# Antibody replacements against a bacterial BON domain-containing protein

The target, a bacterial BON domain-containing protein: MDQSNDPADVEMTRKIRDAITSSEGLSVNARNVKVITQGGSVVLRGPVESEQEKQTIESIARNAAGGGRVDNQLEVAPGT

The starting antibody Fv, numbered sequentially along each chain: VH: QVQLQQSGADLVRPGASVKLSCTASGFTSTSYYMHWVKQRPEQGLEWIGRIYPRSGDTKYAPKFQDKATLTADTSSNTAYLQLSSLTSEDTAVYYCGRDLNIDSWGQGTTLTVSS VL: DIVMTQSQKLMSTSVGDRVSITCKASQIINVMLAWYQQKPGQSPKPLIYLVSNRHTGVPDRFTGSGSGTDFTLTINNVQSDDLADYFCLQRHKAGRTFGAGTKLELK

Folding the sequences together gives this model.
């Protein structure tokens, strides 16, 4: 899935990025995960430090997507 | 599954310093945050700060920035809260909590600061 | 600092009732809201993380809802074991702050 240029998808990515960077305690890896939006769907990619970080970013994405699909491809890779 | 064991109750004089400890067991991951929380009956729960033991990275609530120092020893899975220049306002129960969601809590350490 | 307001300091209920405990943030905190239970002489116990996710071992009669600034913990079919203090916690940015708590007691 490639990032859409549709204004609604771009705004969704912005909201998700803002919420991730505003979350207290996320690791550098978690703050740098890739967020891709297209047609109201979200894909999340990259390493995170824990299952709790993975769940945090998923919840942020689901809140922003409303009823849209969230494909959580984040990988728990401690120490990266 | 994580168990957090805190150091015992302490009675100290005003002006002194104290170092409280929190030791984790029953968990094999080395990637975790350790938090410290102060509780007084009329002031409720106050987040002091947290440390990422592997890197030593810390963050403090502004109220505690000049009061508390967080350290950790990853070889013993122990986190420490040092409180300096103690006053009666520091009399409280202090909890440690583990992980991003603070989903494991120690039993609490009662600190009494008394003349 | 983000202030978390629990306007209900004390709530009286009966076994079997449905109760709702509210928590309001002084600014938008997205989904960065958790709930804790504390009984006298005990440490806080986690109930809910990220608004609506139950921690392991928490009965499904506990549900969380809300987003943005307004959040609710609902306890269906209250049991005597549920009589405790309940605190919300935000972790949006700049640190973490707790609500002042809501005590749930029997009528």
């Amino acid at each position: 899935m490639d990032q859409s240029n549709d204004p609604a998808d771009v705004e969704m990515t912005r909201k998700i990025r803002d919420a991730i960077t505003s979350s207290e305690g996320l690791s550098v890896n978690a703050r740098n995960v890739k967020v891709i939006t297209q047609g109201g769907s979200v894909v999340l990619r990259g390493p995170v430090e824990s299952e709790q970080e993975k769940q945090t970013i998923e919840s942020i994405a689901r809140n922003a997507a409303g009823g849209g699909r969230v494909d959580n491809q984040l990988e728990v890779a401690p120490g990266t | 599954q994580v168990q957090l064991q805190q150091s015992g109750a302490d009675l100290v004089r005003p002006g002194a310093s104290v170092k409280l400890s929190c030791t984790a067991s029953g968990f094999t991951s080395t990637s975790y945050y350790m938090h410290w929380v102060k509780q007084r009956p009329e002031q409720g729960l106050e987040w002091i700060g947290r440390i990422y033991p592997r890197s030593g990275d810390t963050k403090y609530a502004p109220k505690f920035q000049d009061k508390a120092t967080l350290t950790a020893d990853t070889s013993s899975n122990t986190a420490y809260l040092q409180l300096s220049s103690l006053t009666s306002e520091d009399t409280a129960v202090y909890y440690c909590g583990r992980d991003l969601n603070i989903d494991s809590w120690g039993q609490g350490t009662t600190l009494t600061v008394s003349s | 600092d983000i202030v978390m307001t629990q306007s209900q300091k004390l709530m009286s209920t009966s076994v079997g009732d449905r109760v709702s405990i509210t928590c309001k943030a002084s600014q938008i905190i997205n989904v960065m809201l958790a709930w804790y239970q504390q009984k006298p002489g005990q440490s806080p116990k986690p109930l809910i993380y990220l608004v609506s996710n139950r921690h392991t071992g928490v009965p499904d009669r506990f549900t969380g809802s809300g987003s943005g600034t307004d959040f609710t913990l609902t306890i269906n079919n209250v049991q005597s074991d549920d009589l405790a203090d309940y605190f919300c916690l935000q972790r949006h940015k700049a640190g973490r702050t707790f609500g002042a708590g809501t005590k749930l007691e029997l009528k």

All structures and effects below came from computational prediction rather than measurement, and real binding may differ.

## Heavy-chain Y33K and R54K with light-chain R96D

Heavy-chain Y33K and R54K and light-chain R96D, placed together in the starting design, shifted predicted binding sharply for the worse. Heavy-chain Y33 had hydrogen-bonded to the backbone of target G25, while heavy-chain R54 and light-chain R96 had formed salt bridges with target E49 and E24, respectively.

The candidate could not be reliably positioned on the target. An aspartate facing E24 may have turned attraction into repulsion, but the three effects could not be separated. The starting design remained the incumbent.

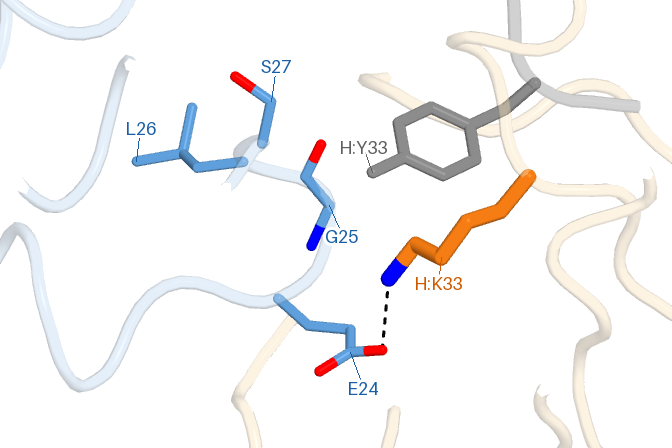
Heavy-chain Y33K near target E24, G25, L26 and S27, with the old side chain in gray, the new one in orange and target residues in blue. Dashes in these pictures mark polar contacts in a single prediction; the description keeps to bonds found in a majority of the models.

## Light-chain R91V

Swapping in light-chain R91V gave a much weaker predicted binder. In CDR-L3, R91 had made a backbone-to-backbone hydrogen bond with target E24 and also hydrogen-bonded to target T56, linking a loop to a helix.

Valine only grazed target G25. Despite some new packing elsewhere, heavy-chain Y33 lost G25 and heavy-chain R50 lost its salt bridge to E24. A long polar side chain seemed necessary to hold this arrangement together, and R91 stayed.

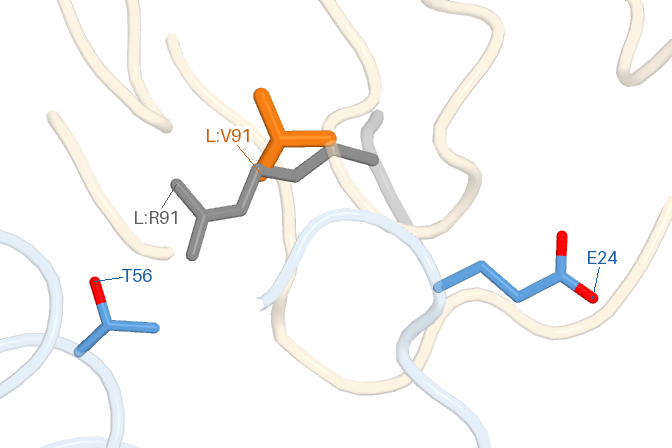
Light-chain R91V with target E24 and T56.

## Light-chain G95H

The predicted consequence of light-chain G95H was weaker binding. This CDR-L3 glycine had brushed target E24, whereas histidine found no lasting contact. Heavy-chain Y33 and N101 also lost hydrogen bonds to target G25 and Q52, respectively.

Glycine permits tight turns and takes little room, so a ring here may have distorted the loop and shifted the fit. The incumbent stood.

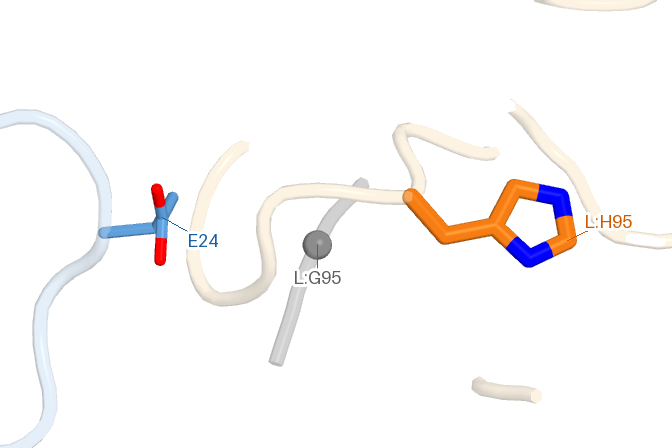
Light-chain G95H beside target E24.

## Light-chain L50H

With light-chain L50H, predicted binding fell below the incumbent's. Leucine in CDR-L2 had rested against Q55, T56 and S59 on a target helix. Histidine kept those contacts and added hydrogen bonds to T56 and S59, although light-chain H92 lost its backbone bond to target S23.

Extra hydrogen bonds need not help, because polar groups must give up water to form them. Leucine's nonpolar shape may simply have suited this surface better, and it was retained.

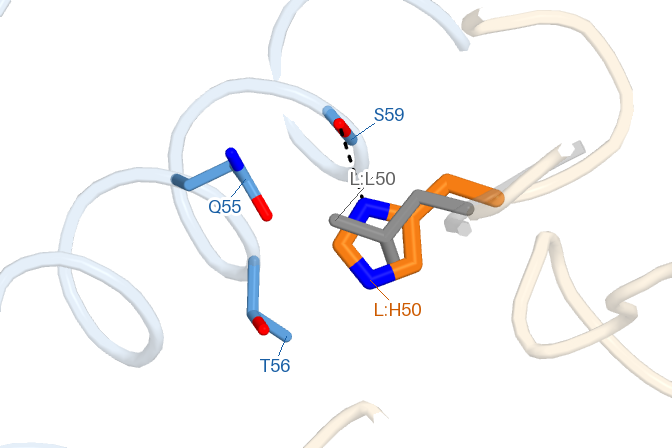
Light-chain L50H against target Q55, T56 and S59.

## Light-chain R91Q

Light-chain R91Q, introduced into the incumbent, moved predicted binding far in the unfavorable direction. Arginine had bonded to target E24 and T56, but with glutamine no dependable complex emerged.

Glutamine can donate hydrogen bonds, yet it is shorter and uncharged. Together with the valine result, this suggested that arginine's reach or charge mattered beyond polarity alone. The replacement was dropped.

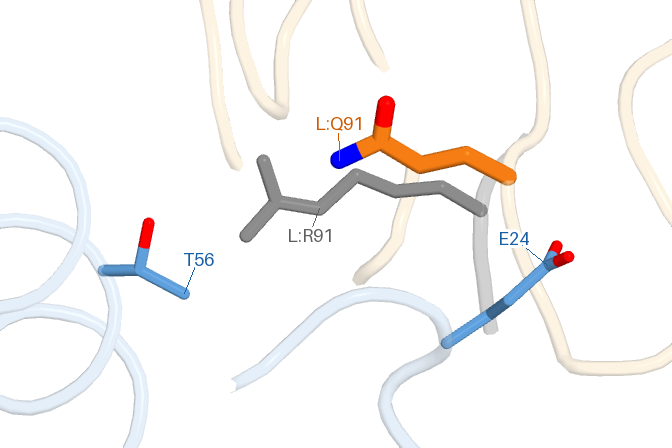
Light-chain R91Q with target E24 and T56.

## Light-chain L50Y

Putting in light-chain L50Y left a far poorer binder in the prediction. Leucine's fit against target Q55, T56 and S59 gave way to an uncertain placement of the whole antibody.

With no new contacts to inspect, the cause was unclear, though a rigid ring might have sat poorly against this helix. The incumbent kept L50.

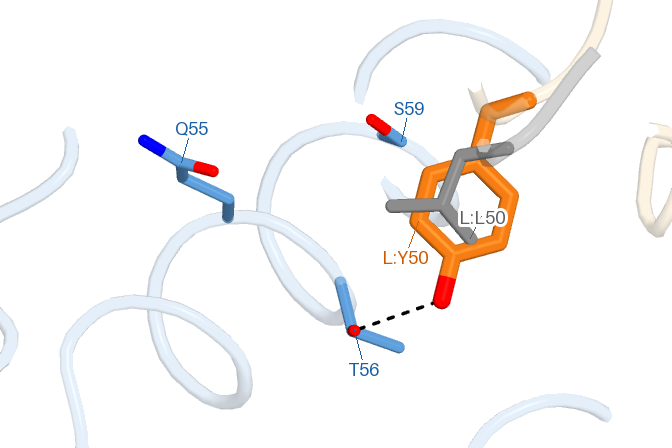
Light-chain L50Y near target Q55, T56 and S59.

## Heavy-chain Y33L

For heavy-chain Y33L, the computed result was improved binding. The CDR-H1 tyrosine had both touched target G25 and hydrogen-bonded to its backbone. Leucine kept only the packing, but heavy-chain Y52 took over bonding to the G25 backbone, and heavy-chain S31 gained a hydrogen bond to target E49.

The smaller side chain may have let its neighbors settle closer, outweighing a lost backbone bond between light-chain H92 and target S23. This candidate became the incumbent.

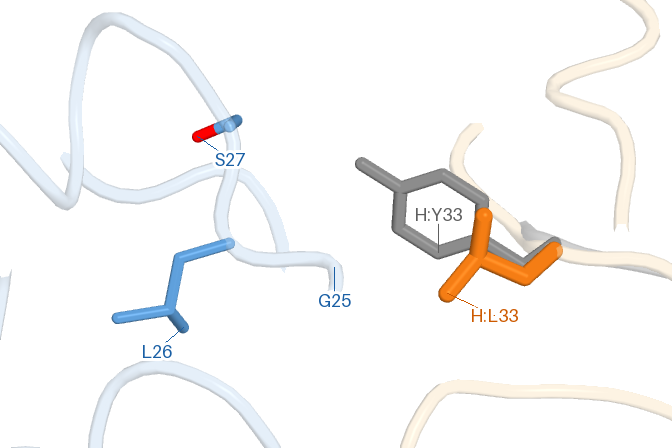
Heavy-chain Y33L beside target G25, L26 and S27.

## Heavy-chain D103W

With heavy-chain D103W, modelled binding deteriorated steeply against the new incumbent. The CDR-H3 aspartate had hydrogen-bonded to target Q52, while tryptophan made no consistent contact.

Heavy-chain N101 picked up hydrogen bonds, but others vanished, including those from the heavy-chain L100 backbone to Q52 and from light-chain R91 to target E24. Exchanging a small acceptor for a bulky ring apparently disturbed more than one site. D103 stayed.

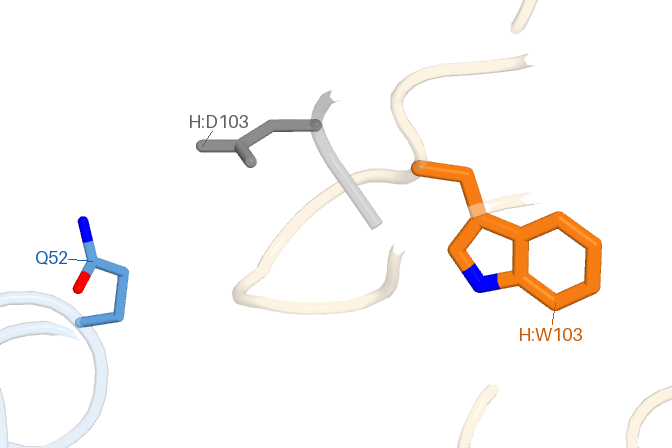
Heavy-chain D103W near target Q52.

## Heavy-chain D103Y

Heavy-chain D103Y, set into the incumbent, was also predicted to weaken binding greatly. Where aspartate had bonded to target Q52, tyrosine yielded no trustworthy binding arrangement.

Its hydroxyl can hydrogen-bond, but lies much farther from the backbone than aspartate's carboxylate. Both aromatic candidates thus pointed to a need for a compact polar residue, and the incumbent was unchanged.

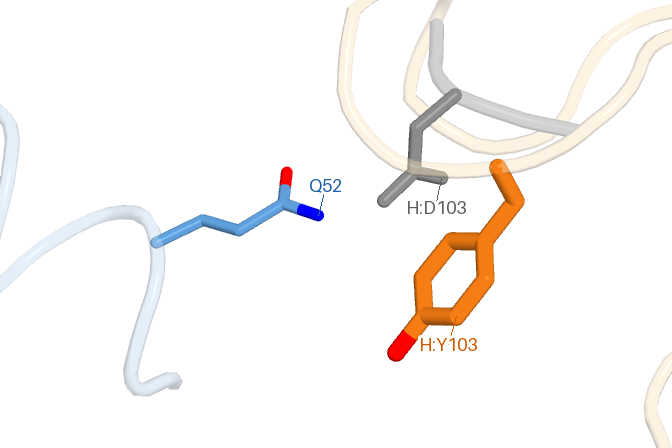
Heavy-chain D103Y, laid onto the earlier design's pose, with target Q52.

## Heavy-chain D99N

Swapping in heavy-chain D99N produced a stronger predicted binder. Aspartate in CDR-H3 had lain against target Q52, and asparagine touched it only lightly, so the contacts did not explain the gain.

Asparagine is similar in size but neutral. Removing a charge with no salt-bridge partner on the target may have made this position easier to bury. N99 joined heavy-chain L33 in the incumbent.

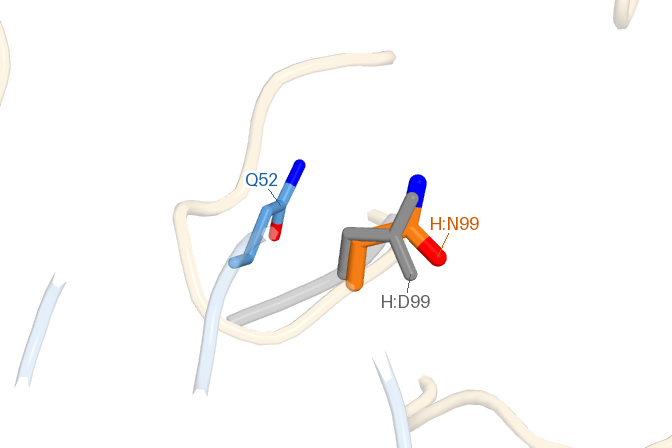
Heavy-chain D99N beside target Q52.

## Heavy-chain N99Y

The expected effect of heavy-chain N99Y was a large loss of binding. Tyrosine made fuller contact with target Q52 than asparagine had, and heavy-chain K59 gained contact with target E24. However, heavy-chain W47 lost E24, and light-chain R96 lost both its packing and its hydrogen bond to that residue's backbone.

The ring seemed to buy local contact at the expense of the grip on the target loop. N99 was kept.

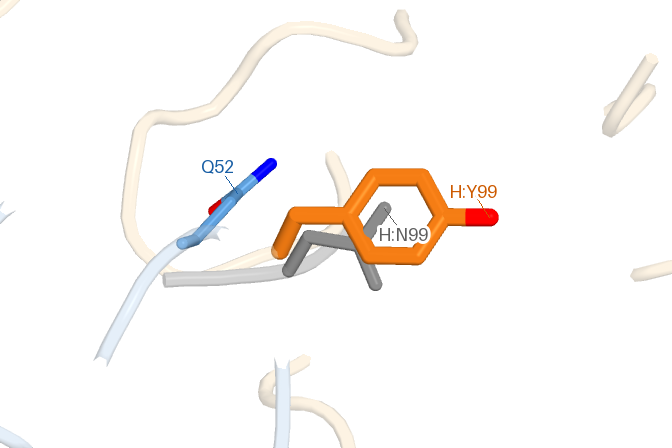
Heavy-chain N99Y beside target Q52.

## Heavy-chain R50N and Y52R with light-chain H92D

With heavy-chain R50N and Y52R plus light-chain H92D, predicted binding improved over the incumbent. In CDR-H2, N50 traded a salt bridge to target E24 for a hydrogen bond, while R52 preserved the bond to the target G25 backbone and reached target S27. In CDR-L3, H92 had only skimmed target S22, whereas D92 hydrogen-bonded to it, including through the backbone.

Light-chain R91 also gained a hydrogen bond to target S23. Broader polar contact along this stretch plausibly helped, though no single replacement could be credited. All three were carried forward.

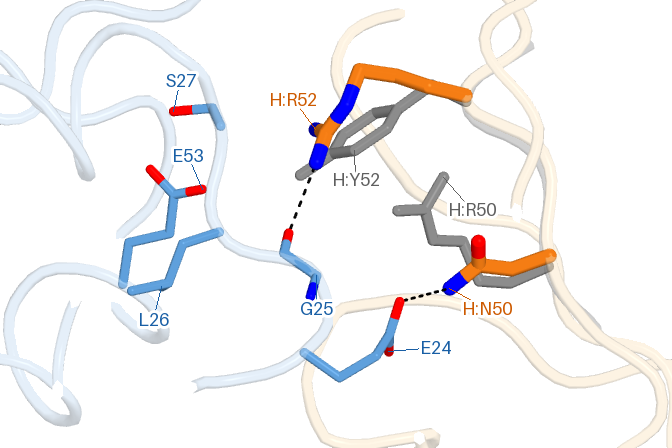
Heavy-chain Y52R and R50N with target E24, G25, L26, S27 and E53.

## Light-chain D92K

Light-chain D92K, placed in that incumbent, shifted predicted binding unfavorably. Lysine still touched target S22 but lacked aspartate's hydrogen bonds, and light-chain R91 lost its bond to target S23.

A short acceptor probably suited the serine better than a long, positively charged side chain. This supported keeping D92, although it did not show how much of the preceding gain came from it.

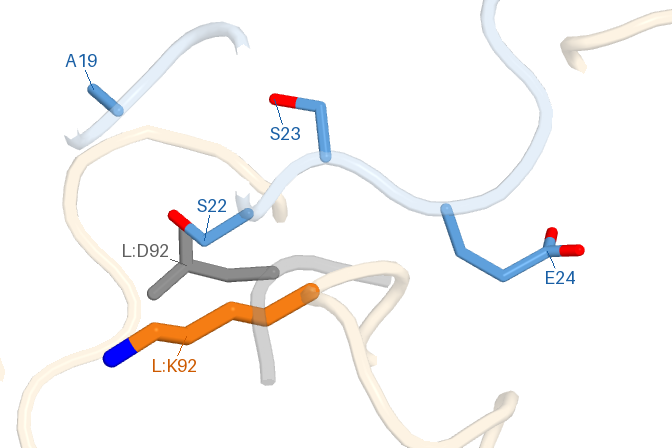
Light-chain D92K near target A19, S22, S23 and E24.

## Light-chain R91N

Substituting light-chain R91N made for a much weaker binder in the model. Asparagine touched target E24 and hydrogen-bonded to its backbone, but gave up arginine's bonds to target S23 and T56. Heavy-chain W47 lost E24, and light-chain M32 lost target I60.

Like valine and glutamine, asparagine presumably lacked the reach or charge to tie the target's loop and helix together. R91 remained.

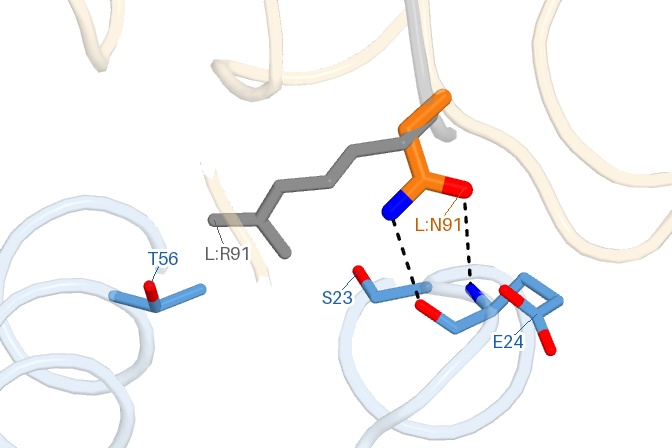
Light-chain R91N with target S23, E24 and T56.

## Heavy-chain S31N and R54T with light-chain L50F

Heavy-chain S31N and R54T combined with light-chain L50F had a strongly negative predicted effect on binding. Heavy-chain N31 kept the hydrogen bond to target E49 and added packing, but T54 lost the hold that arginine by then had on target T80.

Light-chain F50 retained target Q55 and T56 but not S59. Light-chain V31 came away from target S59, I60 and N63, even as light-chain N30 gained contacts there. This fitted the earlier difficulty with rings at light-chain position 50, without isolating the cause. None of the three was adopted.

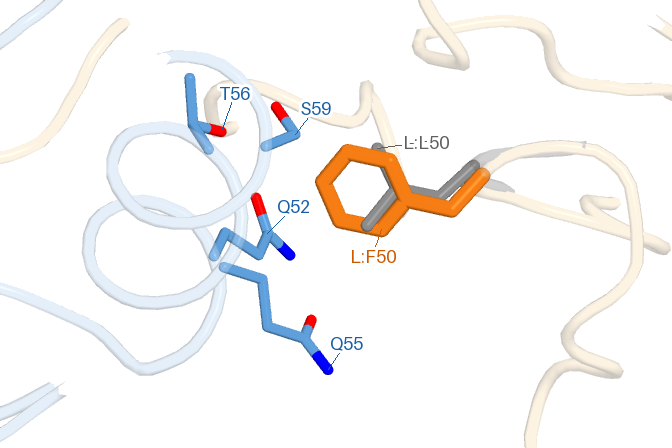
Light-chain L50F with target Q52, Q55, T56 and S59, the old binder laid onto the new pose.

## Heavy-chain S31I, N99S and L100S

With heavy-chain S31I, N99S and L100S, computed binding dropped far below the incumbent's. S31 had hydrogen-bonded to target E49, N99 had grazed target Q52, and L100 had nestled against target G25, Q52 and E53. The candidate had no credible placement.

Isoleucine lacks serine's hydroxyl, and serine cannot fill leucine's space. Either could have mattered, as could the change at position 99. The incumbent held.

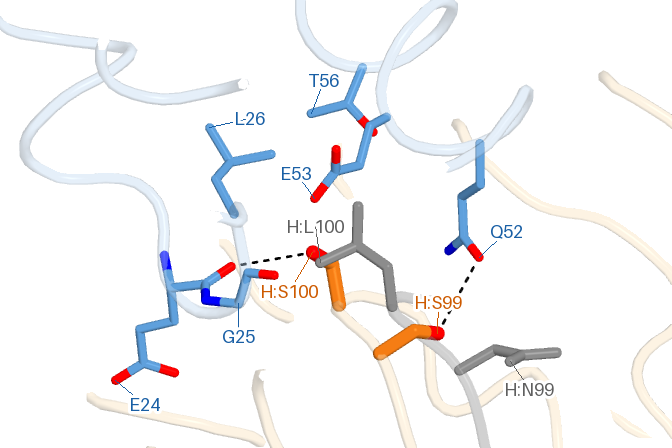
Heavy-chain L100S and N99S with target E24, G25, L26, Q52, E53 and T56.

## Light-chain L50K

Light-chain L50K, added to the incumbent, was predicted to impair binding severely. Leucine had covered target Q55, T56 and S59, while lysine left the complex unresolved.

Since histidine and tyrosine had also fared worse, the simplest inference was that this patch preferred a medium-sized aliphatic side chain to a ring or a charge. L50 was retained.

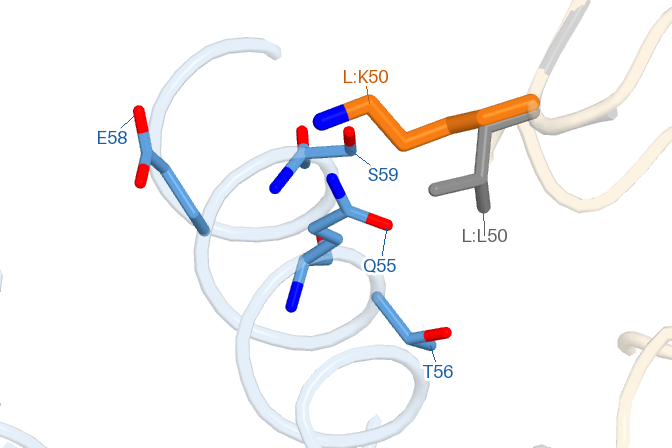
Light-chain L50K, laid onto the earlier design's pose, with target Q55, T56, E58 and S59.

## The final design and what the target favors

The best design overall carried heavy-chain Y33L, R50N, Y52R and D99N with light-chain H92D. Its predicted binding was far better than the start's, and its interface was modelled with confidence.

The final sequences: VH: QVQLQQSGADLVRPGASVKLSCTASGFTSTSYLMHWVKQRPEQGLEWIGNIRPRSGDTKYAPKFQDKATLTADTSSNTAYLQLSSLTSEDTAVYYCGRNLNIDSWGQGTTLTVSS VL: DIVMTQSQKLMSTSVGDRVSITCKASQIINVMLAWYQQKPGQSPKPLIYLVSNRHTGVPDRFTGSGSGTDFTLTINNVQSDDLADYFCLQRDKAGRTFGAGTKLELK

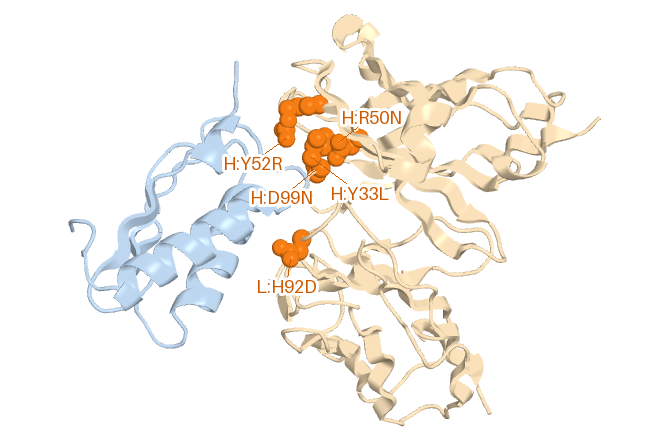
The final complex, with the target in pale blue, the binder in pale orange and side chains that differ from the start as orange spheres.

The predictions favored a polar grip on the target's S22 to S27 stretch, centered on E24. Light-chain R91 was hard to replace, apparently needing its length or charge to reach T56 as well. Light-chain R96 supplied a salt bridge, and light-chain D92 a short acceptor for target S22. Heavy-chain N50 and R52 added hydrogen bonds, though they were only tested within a group, and leucine outperformed tyrosine at heavy-chain position 33.

Along the target helix from Q52 to N63, the favored design used aliphatic packing from light-chain L50, V31 and M32 and heavy-chain L100. Around target Q52, it used compact polar residues: heavy-chain N99, N101 and D103.

The predictions argued against large aromatics at heavy-chain 99 and 103, rings or lysine at light-chain 50, shorter residues at light-chain 91, lysine at light-chain 92 and histidine in place of light-chain G95. They favored preserving the fit across both the target's loop and its helix over adding contacts at any one spot.